# Editing an antibody Fv against a bacterial DUF1508 domain-containing protein

The target was a bacterial DUF1508 domain-containing protein: MGKFIIKATKTGFTFSLKAGNGEVIATGGEVYNTLANAKNGIASVAKNAPVANLEDQTIEGFQTETNPKFEIYKDKSGEFRFRLKARNGEIIAASEGYVKKDSCKKGIASVRKNAVDAPVIEPEPEK

The starting antibody Fv was: VH: QVQLVQSGAEVKKPGASVKVSCKAFGYNLTDGNMHWVRQAPGQGLEWVGWIDHNDGSTNYAQKFQGRVTMTRDTSISTAYMELSRLRSDDTAVYYCARQGGFHAELGIWGQGTMVTVSS VL: DIQMTQSPSSVSASVGDRVTIACRASESIDDFLNWYQQRPGKAPQLLIYAIIRLASGVPSRFSGSGSGTDFTLTINSLQPEDFATYYCQQGFDEVMTFGGGTKLEIK

Structure prediction before any mutation:
Amino acid sequence: MGKFIIKATKTGFTFSLKAGNGEVIATGGEVYNTLANAKNGIASVAKNAPVANLEDQTIEGFQTETNPKFEIYKDKSGEFRFRLKARNGEIIAASEGYVKKDSCKKGIASVRKNAVDAPVIEPEPEK
Amino acid sequence: QVQLVQSGAEVKKPGASVKVSCKAFGYNLTDGNMHWVRQAPGQGLEWVGWIDHNDGSTNYAQKFQGRVTMTRDTSISTAYMELSRLRSDDTAVYYCARQGGFHAELGIWGQGTMVTVSS
Amino acid sequence: DIQMTQSPSSVSASVGDRVTIACRASESIDDFLNWYQQRPGKAPQLLIYAIIRLASGVPSRFSGSGSGTDFTLTINSLQPEDFATYYCQQGFDEVMTFGGGTKLEIK
């Protein structure tokens, strides 16, 4: 029972994907200029996440995969992160840091599962 | 910096209702759910439920189904928990707590609101 | 619902001791195991999340371990300020649950 949450910011719109336990499992790849653009980013995540390849860049000598793909990498703190790339290489979703690689892989699996047919919650209109 | 401030102590008679508020300062009521957790005197922590500020959806512990209502007013960054048909074993401190992002941890807690139910 | 069982329910220990507190889940909760410290008269505070991650400001004498269903909180070189009750909590399910608590008394 995943859902996408769009938030209005000072400079545009962002989104996050939330699992049924309230966990935020991914955020959108950028701040979008319009609500419609944020919705397009969400649609791209829903389309690509179930079928994206997995490229684990933390393995020495790893094989490159074609887009769309999830990439697992280490951040500057040594924690594991993933990002989802669309066919054109654009980053459309990203995670926070995980201490364990297995947790990062479970986060990817969670995105694949929760992005499909997830309702989109729009920000409340400002008065 | 970041804090949750709850409404003051309440004394109620059995059968009444109580509504506790929890106002967030220093951040939006955003991605993480707002949880309510209670603690009877000398007892452990008991999860009551959560509300998602973004869509108003709720999830309640089975024990409280039909007696608890959680709401929010996003314009003032405030969550509410209302418990009806109070009985003496509802006497407890009621905490609000903000769920963190990626591991469902309750990272920020309110100071607690004592609710006393006595005949 | 996922049941969380803590043991012992209380422990008495001296400053400088090593203390371990166990928490068991009735089913696998992956790494969604969190620990809280509650000092008398205060709200709980997050101590450890995701089994092993120390919350901000938590001293390194605290550590967590475990996997799946069996988890342990360890306090090395117990200090007087560690007098508190400790709770585990699972965040895996949509219905969250806490362990029954372990009261640590310093003597």

All structures and binding outcomes described here were predicted by computation, and none was measured in an experiment.

## Design 1: H:Gln99 to Asn

Under H:Gln99 to Asn, the interface was predicted to become far weaker. (H: and L: mark the binder's heavy and light chains, target residues have no prefix, and each chain is numbered sequentially.)

In CDR-H3, the glutamine had hydrogen-bonded to the backbone of target Asn21 and rested against Gly22. The variant could not be placed reliably on the target. Asparagine keeps the amide but is a methylene shorter, so it may have been unable to reach that backbone. The starting design remained the reference, meaning the best design so far and the basis for the next edit.

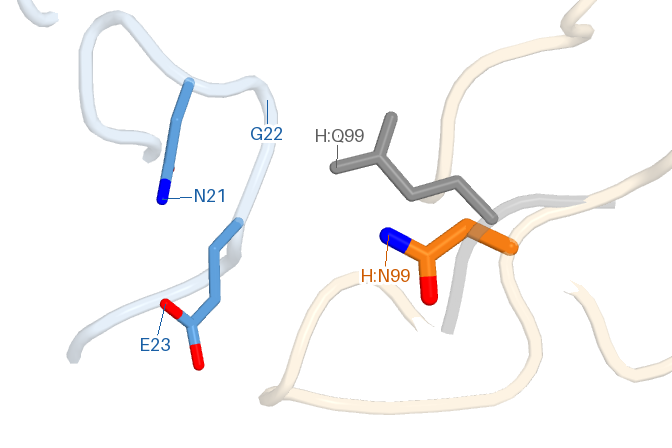
H:Gln99 to Asn, with the old side chain in gray, the new one in orange, and target Asn21, Gly22 and Glu23 in blue. The close-ups each come from a single predicted structure, whose polar contacts are dashed; the text counts only contacts that most of the models share.

## Design 2: H:Asp55 to Tyr

The model suggested that H:Asp55 to Tyr left affinity far lower than before. This CDR-H2 aspartate had formed a salt bridge with target Lys3 and packed against Ile121. No dependable binding geometry emerged for the variant. Tyrosine is neutral and much larger, so lost charge pairing and crowding were both plausible causes. The edit was dropped.

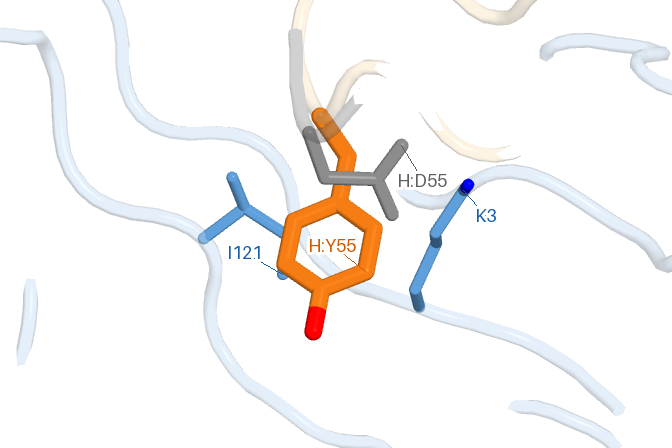
H:Asp55 to Tyr, laid onto the earlier design's pose beside target Lys3 and Ile121.

## Design 3: H:Asp55 to Ser and L:Arg53 to Ile

Relative to the reference, H:Asp55 to Ser with L:Arg53 to Ile made the predicted interaction far weaker. In CDR-L2, the arginine had formed a salt bridge with target Glu79, hydrogen-bonded to the Gly97 backbone and leaned on Val99. Isoleucine offers neither charge nor a side-chain donor, while serine at H:55 removed the charge facing Lys3.

The variant's placement was uncertain, and neither edit could be blamed alone, although the result fitted a need for an acid at H:55. Neither was kept.

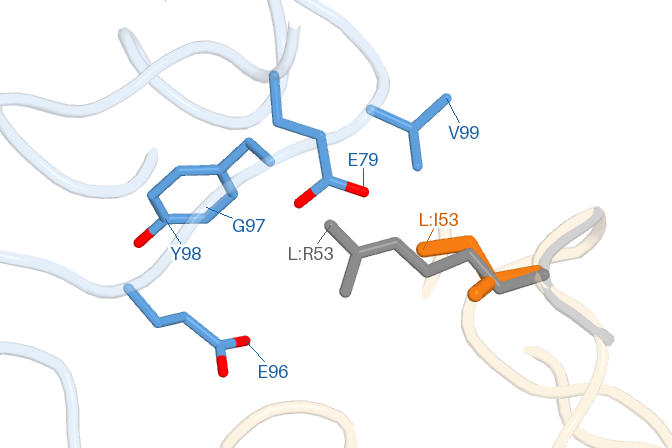
L:Arg53 to Ile, laid onto the earlier design's pose near target Glu79, Gly97 and Val99.

## Design 4: H:Phe102 to Thr

The H:Phe102 to Thr variant roughly kept its predicted affinity. The CDR-H3 phenylalanine had lain against target Val24 and Glu96. Threonine retained only the Glu96 contact, and the backbone hydrogen bond between neighboring H:Gly101 and Val24 also disappeared. The aromatic ring thus seemed dispensable, though the contacts did not explain why these losses cost so little. The reference kept its phenylalanine.

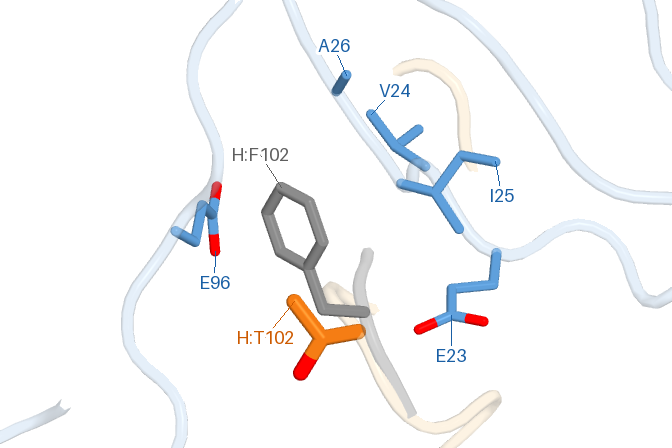
H:Phe102 to Thr, with target Glu23, Val24, Ile25, Ala26 and Glu96.

## Design 5: H:Asp52 to Trp and H:Phe102 to Tyr

When introduced together, H:Asp52 to Trp and H:Phe102 to Tyr severely impaired modelled binding. The CDR-H2 aspartate had formed salt bridges with target Lys3 and Lys18, and the variant yielded no trustworthy complex.

Replacing a small acid between lysines with a bulky indole seemed the likelier cause, since tyrosine merely added a hydroxyl to the ring beside Val24 and Glu96. The edits were not tested separately, however, and both were discarded.

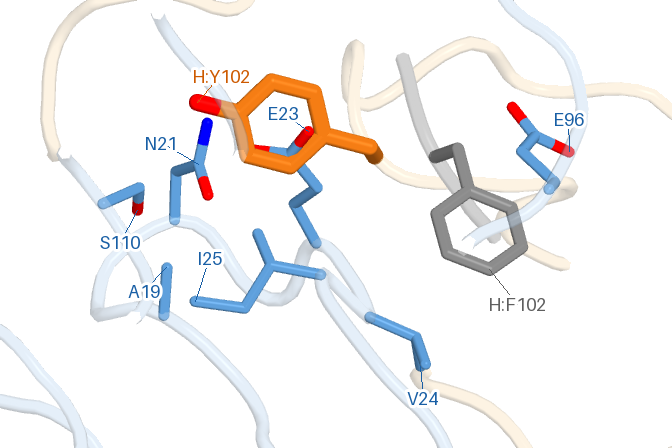
H:Phe102 to Tyr, laid onto the earlier design's pose among target residues including Glu23, Val24 and Glu96.

## Design 6: H:Thr30 to Ser

Under H:Thr30 to Ser, the computed interface became weaker. This CDR-H1 threonine had only grazed target Lys7, and the variant's position on the target was unresolved. So faint a contact did not explain the decline, although threonine's extra methyl group may have helped shape the loop. Threonine stayed.

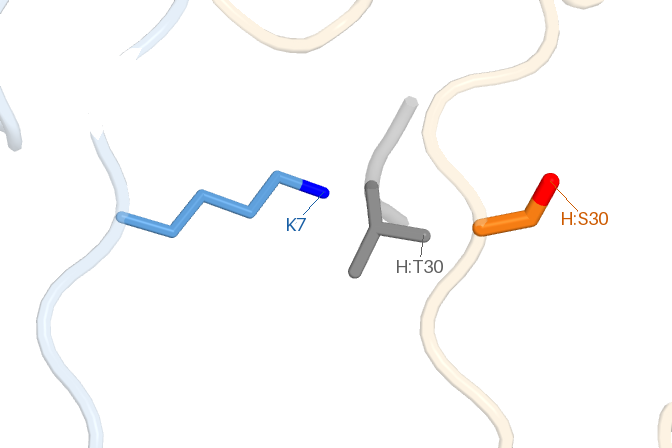
H:Thr30 to Ser beside target Lys7.

## Design 7: H:Gly101 to Leu

The model suggested that H:Gly101 to Leu left affinity higher than before. In CDR-H3, glycine had made a backbone-to-backbone hydrogen bond with target Val24. Leucine preserved that bond and added packing against the same valine. The gain probably came from burying nonpolar surface where the main chain was already positioned. This design became the reference.

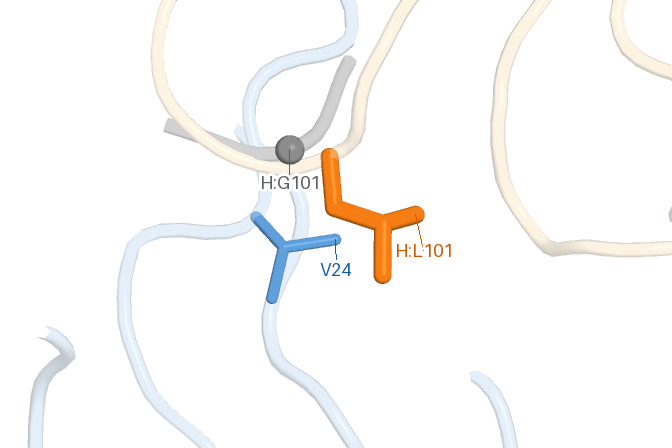
H:Gly101 to Leu beside target Val24.

## Design 8: L:Asp31 to Glu

Relative to the reference, L:Asp31 to Glu made the predicted interaction neither appreciably stronger nor weaker. The CDR-L1 aspartate had hydrogen-bonded to target Ser103. The longer glutamate kept that bond, reached the backbones of Val99 and Lys100 with further hydrogen bonds, and packed against Val99 and Ser103.

Meanwhile, L:Asp30 lost its packing against Lys106. That loss, or the cost of ordering a more flexible side chain, may have offset the new contacts. The edit was not carried forward.

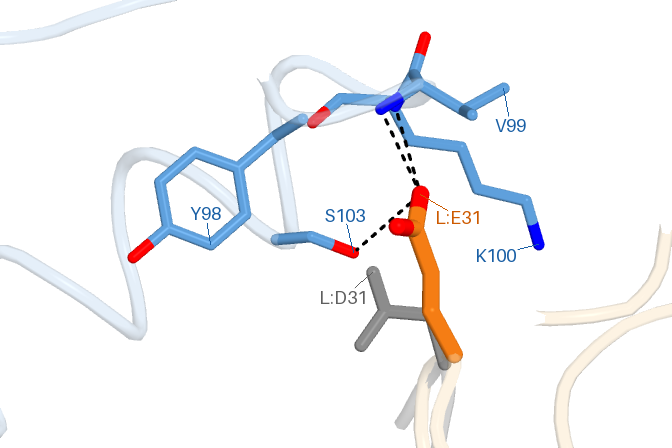
L:Asp31 to Glu, with target Tyr98, Val99, Lys100 and Ser103.

## Design 9: L:Met96 to Phe

The L:Met96 to Phe variant gained predicted affinity. In CDR-L3, methionine had packed against target Asn21, whereas phenylalanine only brushed it. H:Asp55 also lost its packing against Lys3, though not its salt bridge.

These changes did not account for the improvement. One possibility was that the rigid ring supported the binding loops, since this part of CDR-L3 usually lies where the heavy and light domains meet. The edit joined H:Leu101 in the reference.

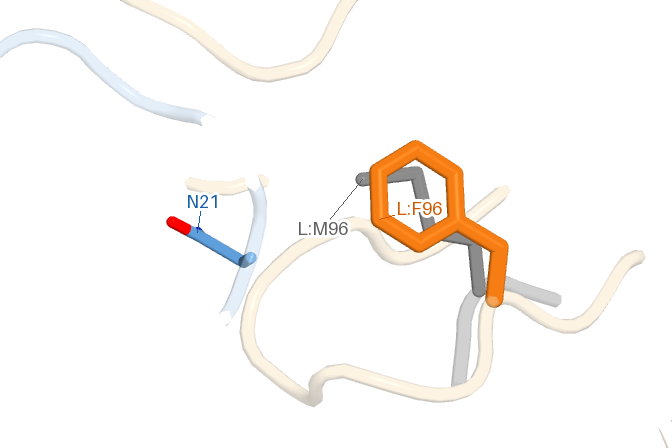
L:Met96 to Phe beside target Asn21.

## Design 10: H:His53 to Pro and L:Asp93 to Ser

When introduced together, H:His53 to Pro and L:Asp93 to Ser improved modelled binding. Position H:53 in CDR-H2 had no persistent target contact before or after, and L:93 in CDR-L3 stayed in marginal contact with Asn21. The visible gain lay elsewhere, in a hydrogen bond from H:Thr30 to target Lys7.

Proline restricts the backbone and might have adjusted the adjacent CDR-H1 loop, but the contributions of the two edits could not be separated. Both entered the reference.

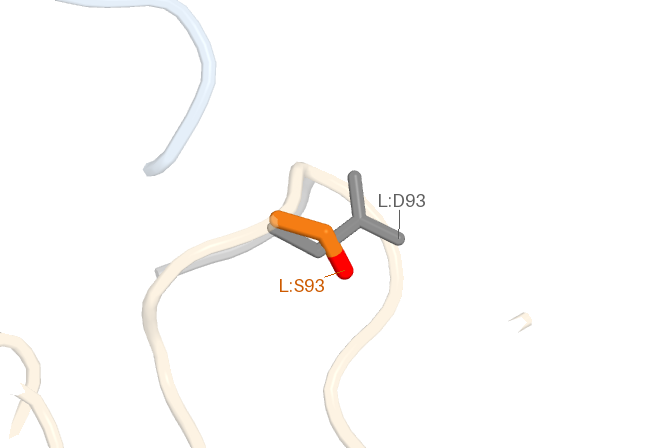
L:Asp93 to Ser, with no target residue near enough to be drawn.

## Design 11: H:Asp31 to Tyr and H:Phe102 to Val

Under H:Asp31 to Tyr and H:Phe102 to Val, the interface was predicted to weaken. The CDR-H1 aspartate had formed a salt bridge with target Lys7. Tyrosine instead packed against Ile5, Lys7, Ser16 and Val24, hydrogen-bonded to Thr14, and used its backbone to bond with Lys18. H:Asn54 gained a hydrogen bond to Lys7 as H:Thr30 lost its own. At H:102, valine touched Glu96 but no longer Val24.

Tyrosine's broader footprint may have been a poor exchange for the charge pair, although valine could also have contributed. Neither edit was kept.

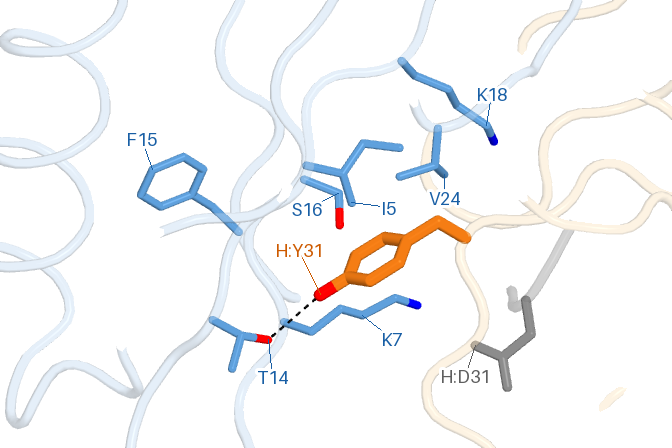
H:Asp31 to Tyr among target residues including Ile5, Lys7, Thr14, Ser16, Lys18 and Val24.

## Design 12: H:Leu29 to Phe

The model suggested that H:Leu29 to Phe raised affinity for the target. Neither residue made lasting contact with the target, so direct interactions offered no explanation. This CDR-H1 position commonly points into the antibody's core, where a larger ring might have steadied the loop carrying H:Thr30 and H:Asp31. The design became the reference.

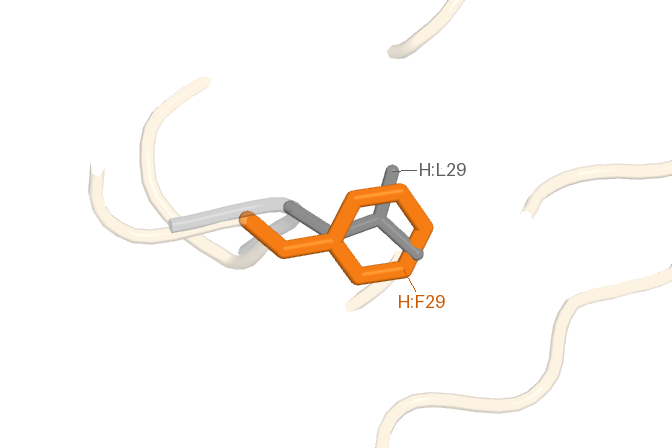
H:Leu29 to Phe, with no target residue close enough to appear.

## Design 13: H:Asp31 to Pro

Relative to the reference, H:Asp31 to Pro made the computed interaction far weaker. Proline made a backbone hydrogen bond to target Lys18, but the salt bridge to Lys7 vanished, as did the backbone and side-chain hydrogen bonds from H:Thr30 to that lysine.

As with tyrosine, removing the acid coincided with a loss of H:Thr30's hold on Lys7, suggesting that these neighbors worked together. Proline may also have distorted the loop. Aspartate stayed.

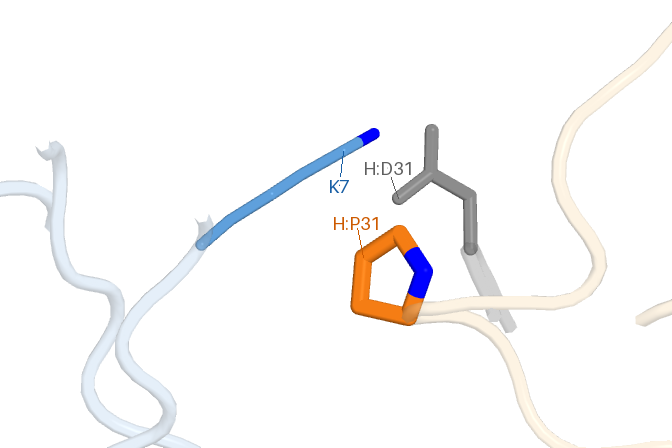
H:Asp31 to Pro beside target Lys7.

## Design 14: L:Asp30 to Met

The L:Asp30 to Met variant lost predicted affinity. This CDR-L1 aspartate had packed against Lys106, on a target helix, and formed a salt bridge with it. Methionine lay against Ser103 and Lys106 without any polar bond. A hydrophobic side chain was probably a poor match for this polar patch, and the edit was dropped.

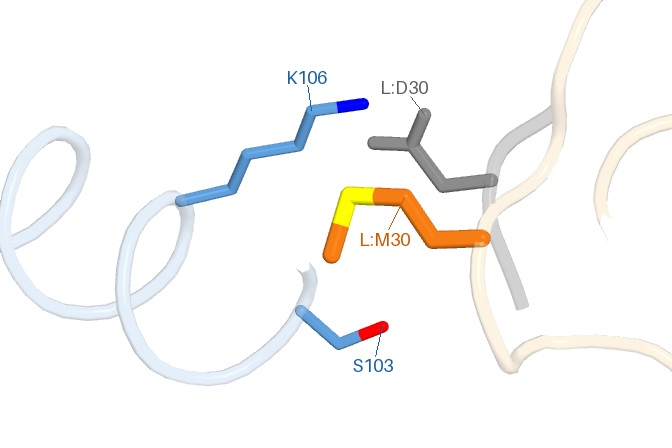
L:Asp30 to Met, with target Ser103 and Lys106.

## Design 15: L:Asp30 to Gln

When introduced into the reference, L:Asp30 to Gln had essentially no effect on modelled binding. Glutamine kept the packing against target Lys106 without the salt bridge, and framework residue H:Thr74 gained a hydrogen bond to Glu124.

Both methionine and glutamine removed the charge, yet only methionine fared worse. This suggested that polarity mattered more than charge here, although the distant new bond might have compensated. The reference was unchanged.

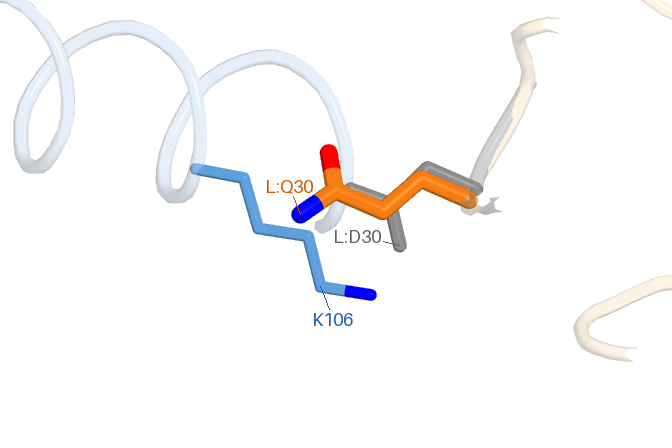
L:Asp30 to Gln beside target Lys106.

## Design 16: H:Asn54 to Glu

Under H:Asn54 to Glu, the predicted interface became weaker. The CDR-H2 asparagine had rested against target Ile5. Glutamate kept that contact and added a salt bridge to Lys7, while H:Thr30 lost its backbone hydrogen bond to the same lysine.

The new acid may have competed for a lysine already engaged by CDR-H1, or placed too much negative charge beside H:Asp52 and H:Asp55. The edit was not kept.

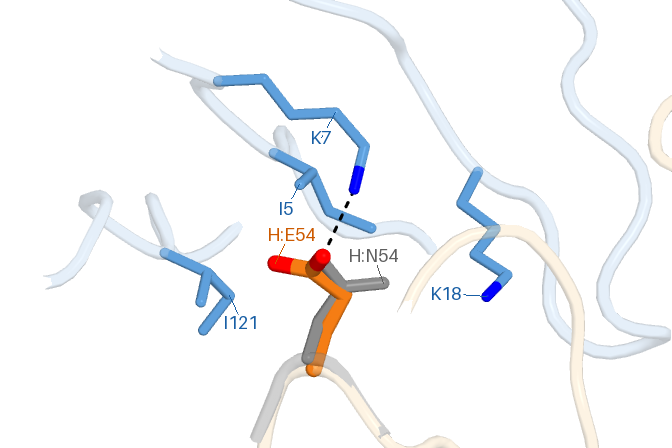
H:Asn54 to Glu, with target Ile5, Lys7, Lys18 and Ile121.

## The final design

Design 12 was the best overall, carrying H:Leu29 to Phe, H:His53 to Pro, H:Gly101 to Leu, L:Asp93 to Ser and L:Met96 to Phe. Its predicted binding was far better than that of the starting design, and its interface was modelled with confidence.

Its sequence was: VH: QVQLVQSGAEVKKPGASVKVSCKAFGYNFTDGNMHWVRQAPGQGLEWVGWIDPNDGSTNYAQKFQGRVTMTRDTSISTAYMELSRLRSDDTAVYYCARQGLFHAELGIWGQGTMVTVSS VL: DIQMTQSPSSVSASVGDRVTIACRASESIDDFLNWYQQRPGKAPQLLIYAIIRLASGVPSRFSGSGSGTDFTLTINSLQPEDFATYYCQQGFSEVFTFGGGTKLEIK

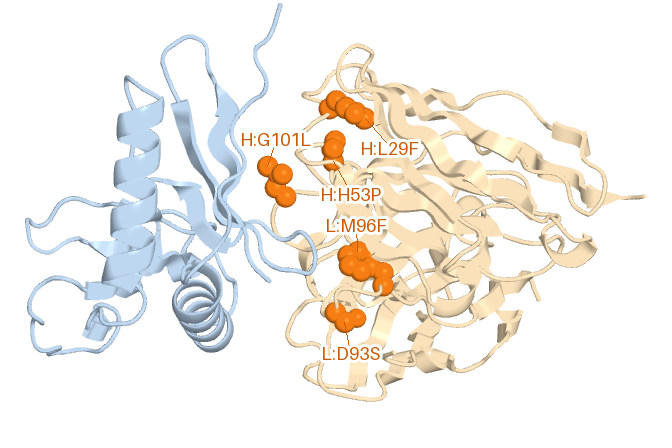
The whole final complex, with the target in pale blue, the binder in pale orange, and side chains that differ from the start as orange spheres.

## What this target wants from a binder

The predictions favored short acidic side chains facing the lysines on the target's strands: H:Asp31 at Lys7, H:Asp52 at Lys3 and Lys18, and H:Asp55 at Lys3. Hydrogen bonds from H:Thr30, H:Asn33 and H:Ser57 surrounded these pairs. Every design that removed one of those acids fared worse, though H:Asp52 was changed only alongside another edit.

Along the target loop from Gly20 to Val24, the predictions favored glutamine's reach at H:99 and a hydrophobic leucine at H:101, while H:102 accepted phenylalanine or threonine. Near the target helix, polar side chains suited the light chain, with Asp or Gln at L:30 and Asp or Glu at L:31. L:Arg53 paired with Glu79, although its importance was never isolated. Among positions with little or no target contact, the favored choices were phenylalanine at H:29 and L:96, and H:Pro53 together with L:Ser93.

The predictions argued against shortening H:Gln99, trimming H:Thr30 to serine, placing methionine at L:30, or adding glutamate at H:54. Extra contacts alone did not ensure better predicted binding, particularly when they came at the expense of the existing bonds to target Lys7.